The target is HsaB, the reductase subunit of a flavin-dependent monooxygenase. The site on it combines an exposed stretch of strand with a neighboring helix and nearby loops, and the binder is a helical miniprotein of 91 residues. Nothing here is measured in a lab: the structures and the effect of each substitution are all computed predictions.

Target sequence: MTIVPQSCTSAMFGDLMAELPAGVAVVTVGDGGTPKGLVVTSLTAYTANPPSILVSVAHTSRSYDSLLAASHFGVHVLQVGQDEVAGKFASKDEDKFAGIDWEWDGDVPKVNGSLAYLKCETSKAFHHLDHTVLIGEIGDVDRDEAAEPMLYLRRRFAWRVSG

Starting binder: SPMSPEEYKKGKIILDENFDDLVDAIRNGLGKGSVRFYLRQMVKAFPGNGDEAIKLYQQKVEEVEDPEVRKKLEEALAVIEELVAEAEAAQ

The target's helix contributes Y64, D65, L68 and A69, its strands E121 to A125 along with H127 and H128, and its loops H59, A70, S71 and L129. The starting binder meets this surface mainly through its second helix, with help from the first helix and the loop between them. Every substitution is in the binder, and each mutant is made from and compared with the current lead, the best design up to that point.

## G31R, R36K and K71E

What happens when G31R, R36K and K71E are made together? Computed binding goes down sharply. In the starting design, the binder's loop residue G31 grazes target D65, R36 rests against target A69, and K71, on the fourth helix, has no lasting contact. The mutant cannot be placed reliably on the target. Glycine allows backbone turns that arginine resists, so the loop may be strained, but no single substitution can be blamed.

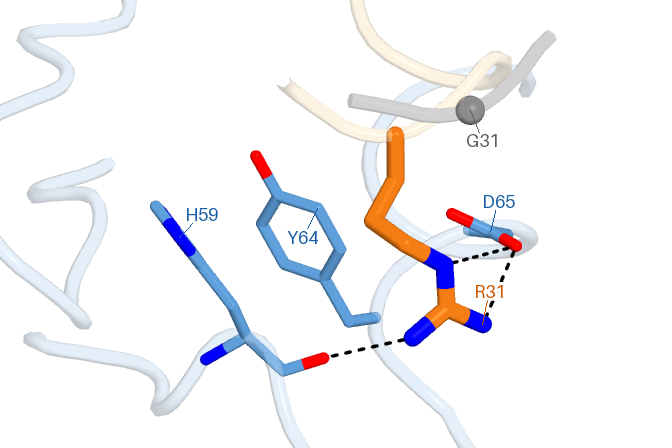
G31R beside target H59, Y64 and D65, with the old side chain in gray, the new one in orange and target residues in blue. These views use one predicted model apiece and draw its polar contacts as dashes; only those that persist from model to model count as bonds in the text.

## A25P, F37L and Q41H

How does a mutant with A25P, F37L and Q41H fare? It scores far below the current lead, and its binding position is uncertain. The binder's F37 originally lies against target L68, T122, K124 and A125, bridging helix and strand, while A25 only brushes target H127 and Q41 skims target T122 and S123. Leucine may cover less of that patch than a phenyl ring, and proline may distort the first helix. Their effects cannot be separated here.

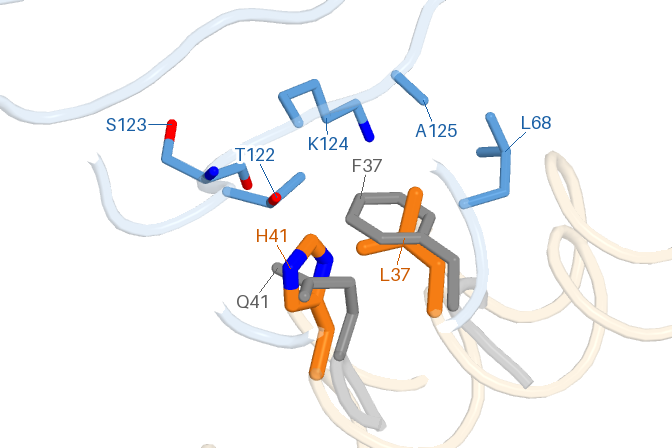
F37L and Q41H with target L68, T122, S123, K124 and A125.

## D21N, S34L and Y38H

What do D21N, S34L and Y38H do as a set? Computed binding stays about level, and the current lead is kept. The binder's S34 gives up a hydrogen bond to target Y64, while L34 packs against target L68 and H127. Binder Y38 leans on target H127 and hydrogen-bonds to it and to the A125 backbone, whereas H38 merely grazes A125. Position 21 stays marginal. Binder R40 also gains contact with target S71, and L30 loses target H59. New packing may offset the lost polar contacts.

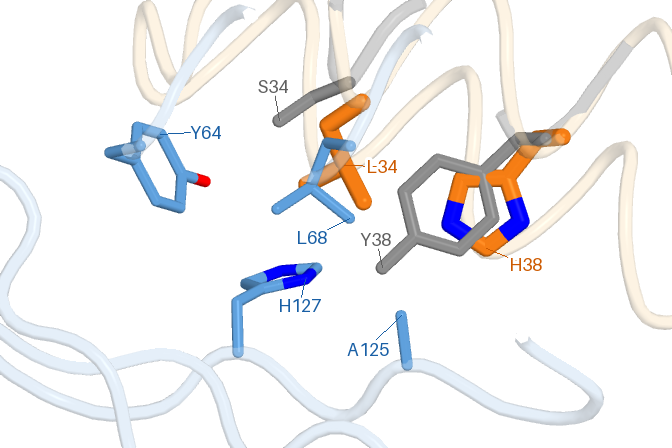
S34L and Y38H with target Y64, L68, A125 and H127.

## Q41I

What is the effect of Q41I alone? It brings a clear predicted loss. The binder's Q41, on the second helix, makes only glancing contact with target T122 and S123, yet with a branched, nonpolar isoleucine there the complex has no dependable arrangement. Such faint contacts do not explain the result.

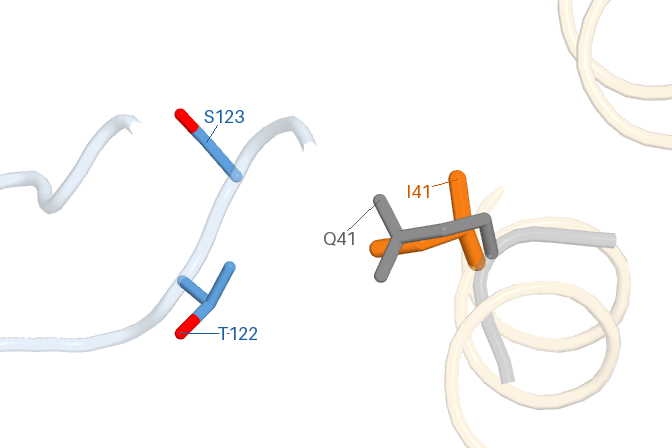
Q41I next to target T122 and S123.

## A25L

How does A25L compare with the current lead? It underperforms badly in silico. The binder's A25 sits on the first helix, just within reach of target H127, and the mutant finds no convincing way to sit on the target. Leucine may crowd a space suited to a methyl group. The earlier proline mutant is consistent with a need for alanine, though it carries other substitutions.

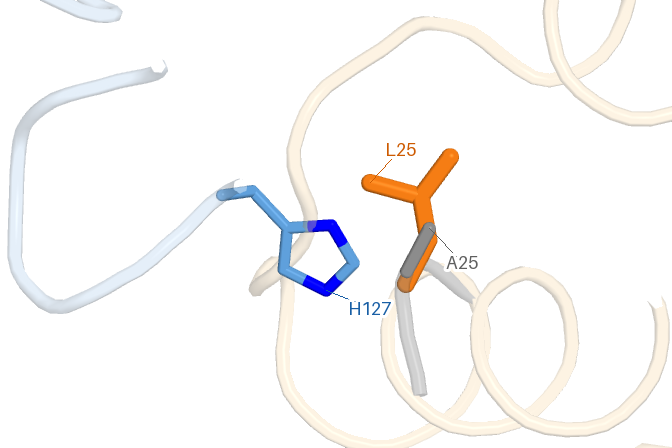
A25L near target H127, with the mutant laid onto the earlier design's pose.

## S34A

What follows from S34A? Computed binding falls steeply, and the binder's placement becomes unreliable. Alanine lacks the hydroxyl through which binder S34 hydrogen-bonds to target Y64. Since the mutant containing L34 holds level without that bond, a reasonable inference is that this position needs either a polar link or enough bulk to pack, and alanine offers neither.

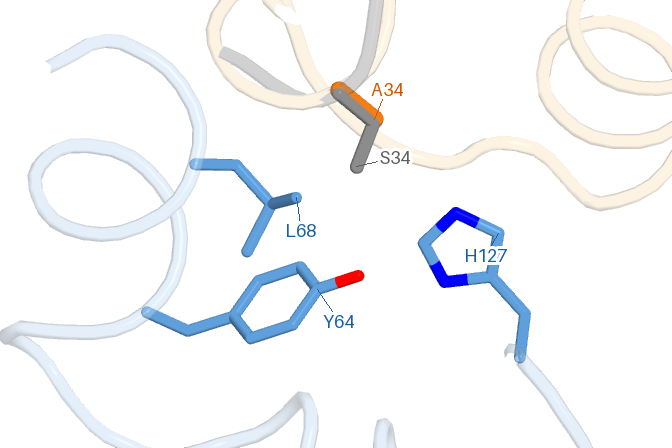
S34A with target Y64, L68 and H127.

## K44Q

How does K44Q score? It comes out far below the current lead. The binder's K44, farther along the second helix, forms a salt bridge with target E121. Glutamine can hydrogen-bond but carries no charge, and the mutant has no well-defined bound position. The charge pair probably helps secure this end of the helix.

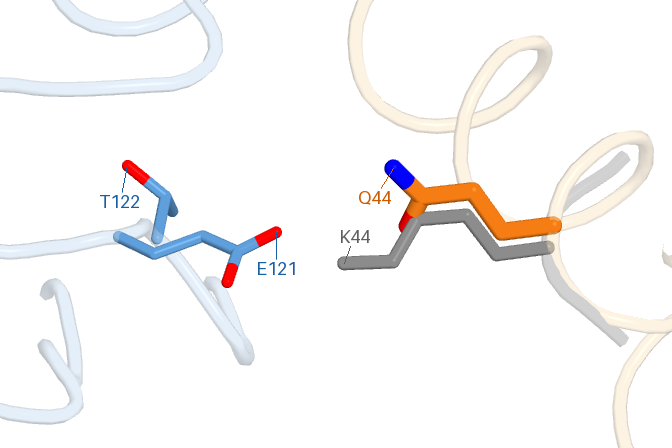
K44Q beside target E121 and T122.

## Y38R

What does Y38R do? The substitution is computed to be strongly unfavorable. It replaces the binder's tyrosine, which packs against target H127 and hydrogen-bonds to both H127 and the A125 backbone, and no trustworthy complex emerges. Arginine is polar too, but its long, positive side chain donates hydrogen bonds rather than accepting them, which may suit this spot poorly.

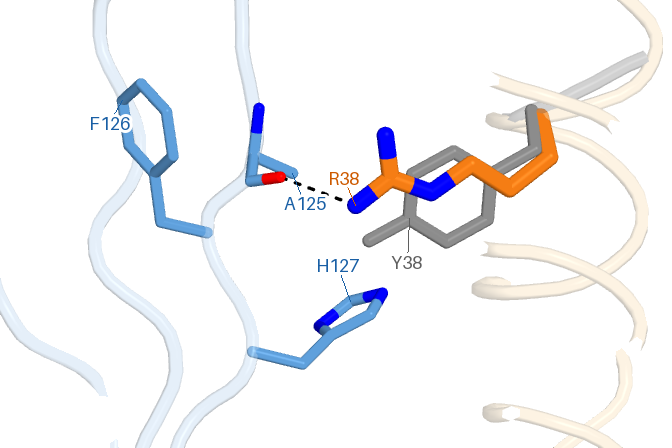
Y38R with target A125, F126 and H127.

## N28M

What comes of N28M? Computed binding goes up sharply, and this mutant becomes the current lead. The binder's N28, on the first helix, hardly reaches target H127, whereas M28 packs against it. Methionine is longer, flexible and nonpolar, so it plausibly settles over the histidine ring and shields surface that asparagine leaves exposed. As the only substitution, it accounts for the predicted gain.

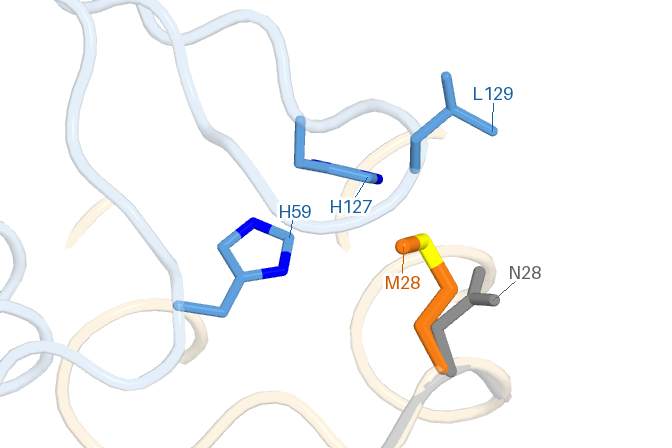
N28M with target H59, H127 and L129.

## Y38L

With M28 in place, how does Y38L fare? The result is a large predicted loss. In the current lead, binder Y38 both hydrogen-bonds to target H127 and packs against it, but L38 scarcely meets it. Binder D21 picks up a hydrogen bond involving backbone with target H127, and M28 reaches target H128, without making up the difference. A purely nonpolar side chain seems a poor match for position 38.

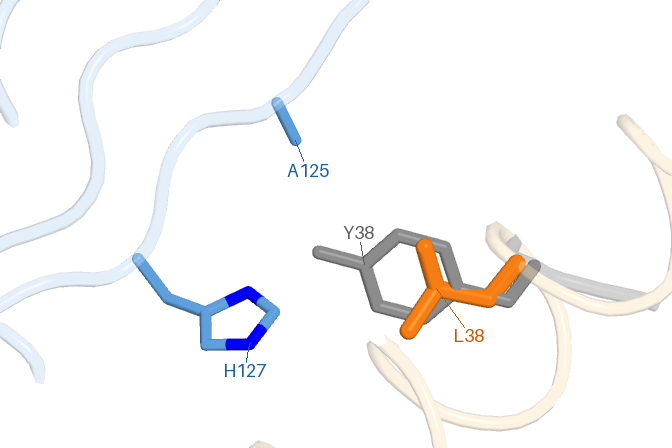
Y38L beside target A125 and H127.

## L30F, K32R and F37Q

What is the combined effect of L30F, K32R and F37Q? This mutant scores far below the current lead, and where it would bind is unclear. In the lead, the binder's L30 nestles against target H59 and H127, K32 has a backbone hydrogen bond with target D65, and F37 covers the patch between helix and strand. A polar glutamine on that patch is a plausible cause, but a bulkier residue in the loop or the arginine could also contribute.

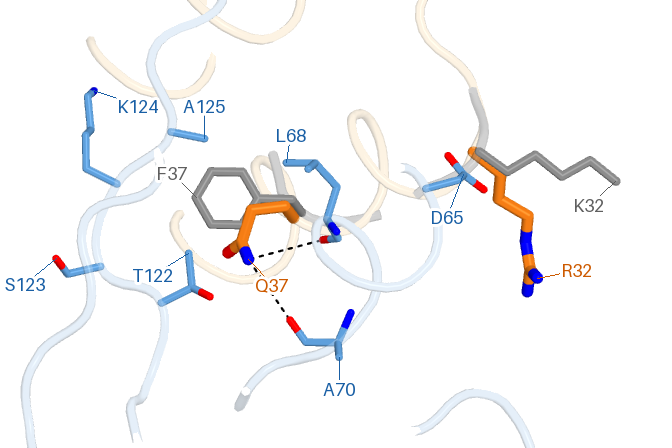
F37Q and K32R with target D65, L68, A70, T122, S123, K124 and A125.

## R40E

How does the charge reversal R40E play out? Computed binding drops a long way, with no credible placement for the mutant. The binder's R40 hydrogen-bonds to the backbone of target A69 and A70, where the target's helix ends. Helix ends of this kind expose carbonyl oxygens that welcome a positive hydrogen-bond donor. Glutamate cannot donate those bonds and is probably repelled.

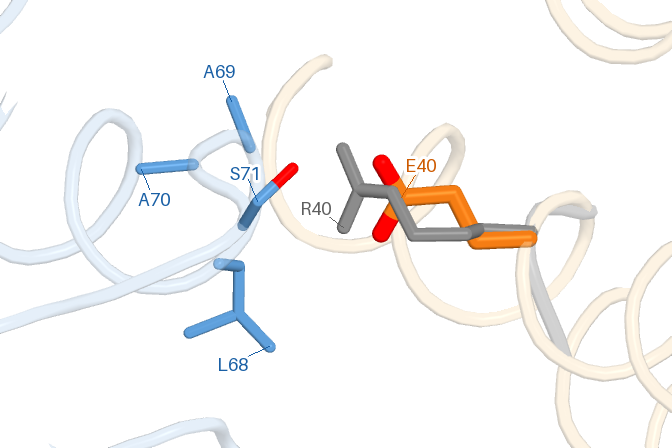
R40E near target L68, A69, A70 and S71, with the mutant laid onto the earlier design's pose.

## K32P, Y38E and K55A

What happens with K32P, Y38E and K55A together? The mutant clearly outperforms the current lead in silico and replaces it, so all three carry forward. Binder P32 packs against target D65 in place of the backbone hydrogen bond at K32, and proline often suits the start of a helix. E38 keeps a hydrogen bond to target H127 without the tyrosine's packing. Position 55, on the third helix, stays off the interface.

Elsewhere, binder D21 gains a salt bridge with target K124 and M28 extends to target H128, while R36 loses target A69. Glutamate's ability to accept a hydrogen bond may distinguish it from leucine and arginine at position 38, but the credit belongs to the set.

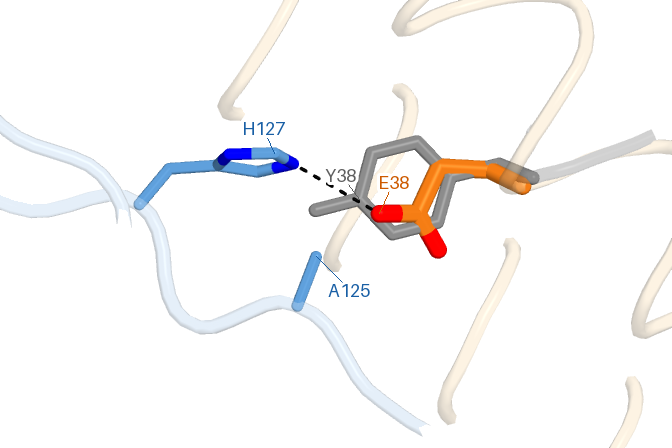
Y38E beside target A125 and H127.

## D24T

What does D24T change? It yields a clear predicted gain and is carried forward in the current lead. The binder's D24 hydrogen-bonds to target H127 in the starting design but by now has no persistent contact, and T24 only brushes H127. The contacts say little about why this helps. Removing a negative charge near binder D21 and E38 is one possibility.

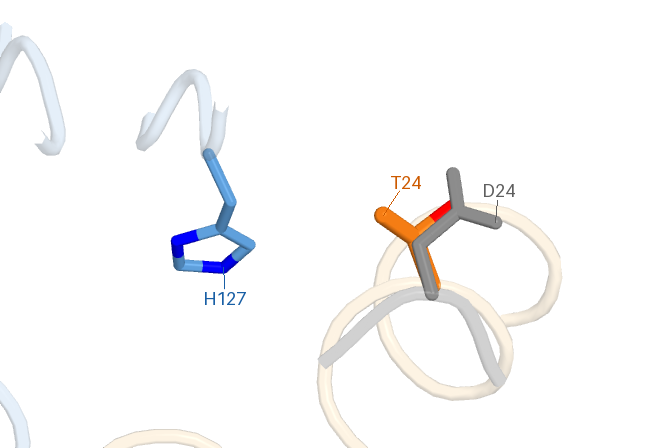
D24T near target H127.

## F37V

How does F37V perform? It is computed to be highly unfavorable. The binder's V37 still meets target L68 and A125 but loses T122 and K124, which the phenyl ring reaches. New packing of binder R40 on target S71 and of Q41 on target S123 does not compensate. This single substitution suggests that the patch needs a large hydrophobic side chain, in line with the mutants containing leucine or glutamine here.

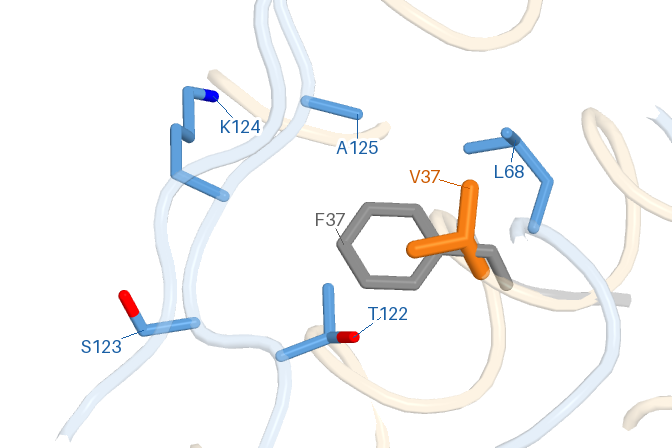
F37V with target L68, T122, S123, K124 and A125.

## Q41I on the current lead

What does Q41I do in this background? Computed binding is essentially unchanged, and the substitution is not kept. Like glutamine, the binder's I41 only skims target T122 and S123, while R40 adds a hydrogen bond to the target's L68 backbone. The same substitution is a predicted loss in the starting design, so its effect depends on context. Perhaps the current interface is more forgiving at its edge.

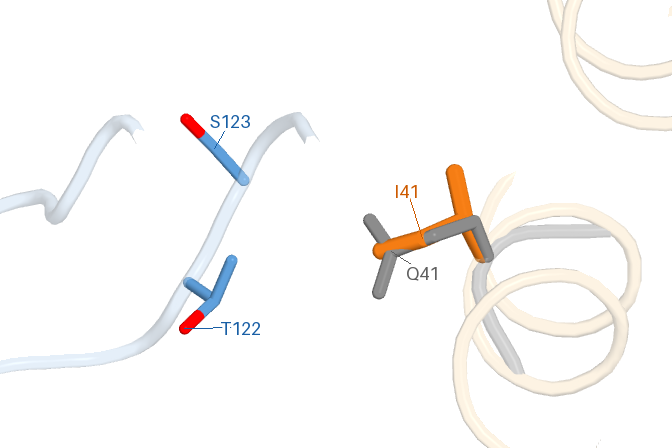
Q41I next to target T122 and S123.

## S34G, R40K and Q41F

How do S34G, R40K and Q41F fare together? They underperform by a wide margin in silico, leaving the complex poorly defined. Glycine removes the binder's hydrogen bond to target Y64 and tends to loosen helices. Lysine keeps the charge of R40 but lacks the forked tip that can engage the target's A69 and A70 backbone. Phenylalanine adds bulk beside target T122 and S123. Any of these could be responsible.

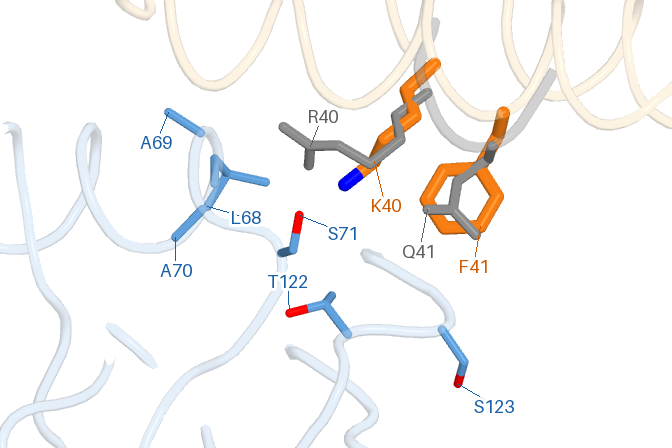
R40K and Q41F with target L68, A69, A70, S71, T122 and S123.

## D21G

What is the outcome of D21G? The mutant scores about even with the current lead, which stays in place. The binder's D21 salt bridge to target K124 disappears, and G21 only grazes target H127. However, binder E17, about one helical turn away, now pairs with K124. One acidic residue appears able to stand in for the other.

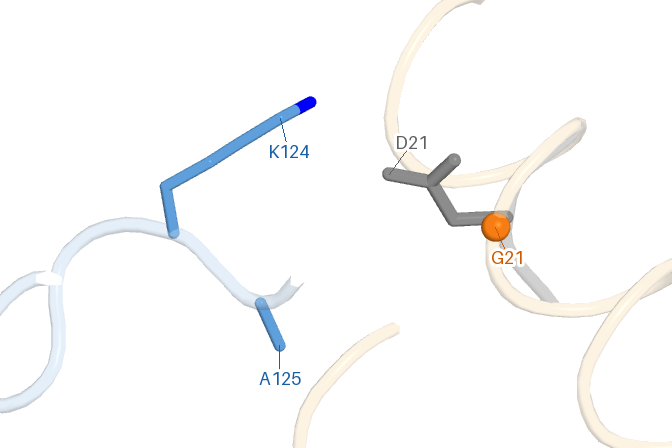
D21G with target K124 and A125.

## The best design

The best design is the one reached with D24T. It carries D24T, N28M, K32P, Y38E and K55A, scores far above the starting binder, and has a confidently predicted interface.

Final binder: SPMSPEEYKKGKIILDENFDDLVTAIRMGLGPGSVRFELRQMVKAFPGNGDEAIALYQQKVEEVEDPEVRKKLEEALAVIEELVAEAEAAQ

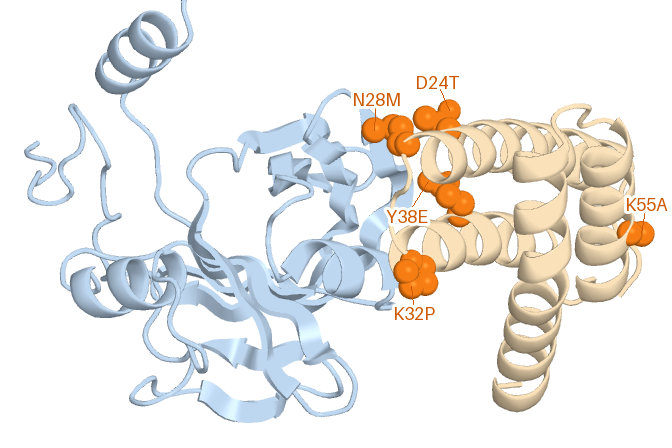
The whole final complex, with the target in pale blue, the binder in pale orange and side chains that differ from the start as orange spheres.

## What this target wants

The predictions favor a large aromatic side chain at binder position 37, spanning target L68, T122, K124 and A125. Around target H127 they favor nonpolar packing from binder M28 and L30, which also reach target H128 and H59 respectively. They also favor a hydrogen-bond partner at position 38, such as glutamate or tyrosine, and threonine over aspartate at 24 once that aspartate has lost its contact. P32 and A55 are supported only as part of a set.

Along the second helix, the favored polar anchors are binder S34 for target Y64, R40 for the target's A69 and A70 backbone, and K44 for target E121. In the best design, binder G33 adds a backbone hydrogen bond with target D65, and R36 again rests on target A69. The pairing of binder D21 with target K124 looks replaceable, and position 41 offers no predicted gain from the substitutions tried.

The predictions argue against a smaller or polar residue at binder position 37, leucine at 25, alanine at 34, leucine or arginine at 38, a negative charge at 40, and loss of the positive charge at 44.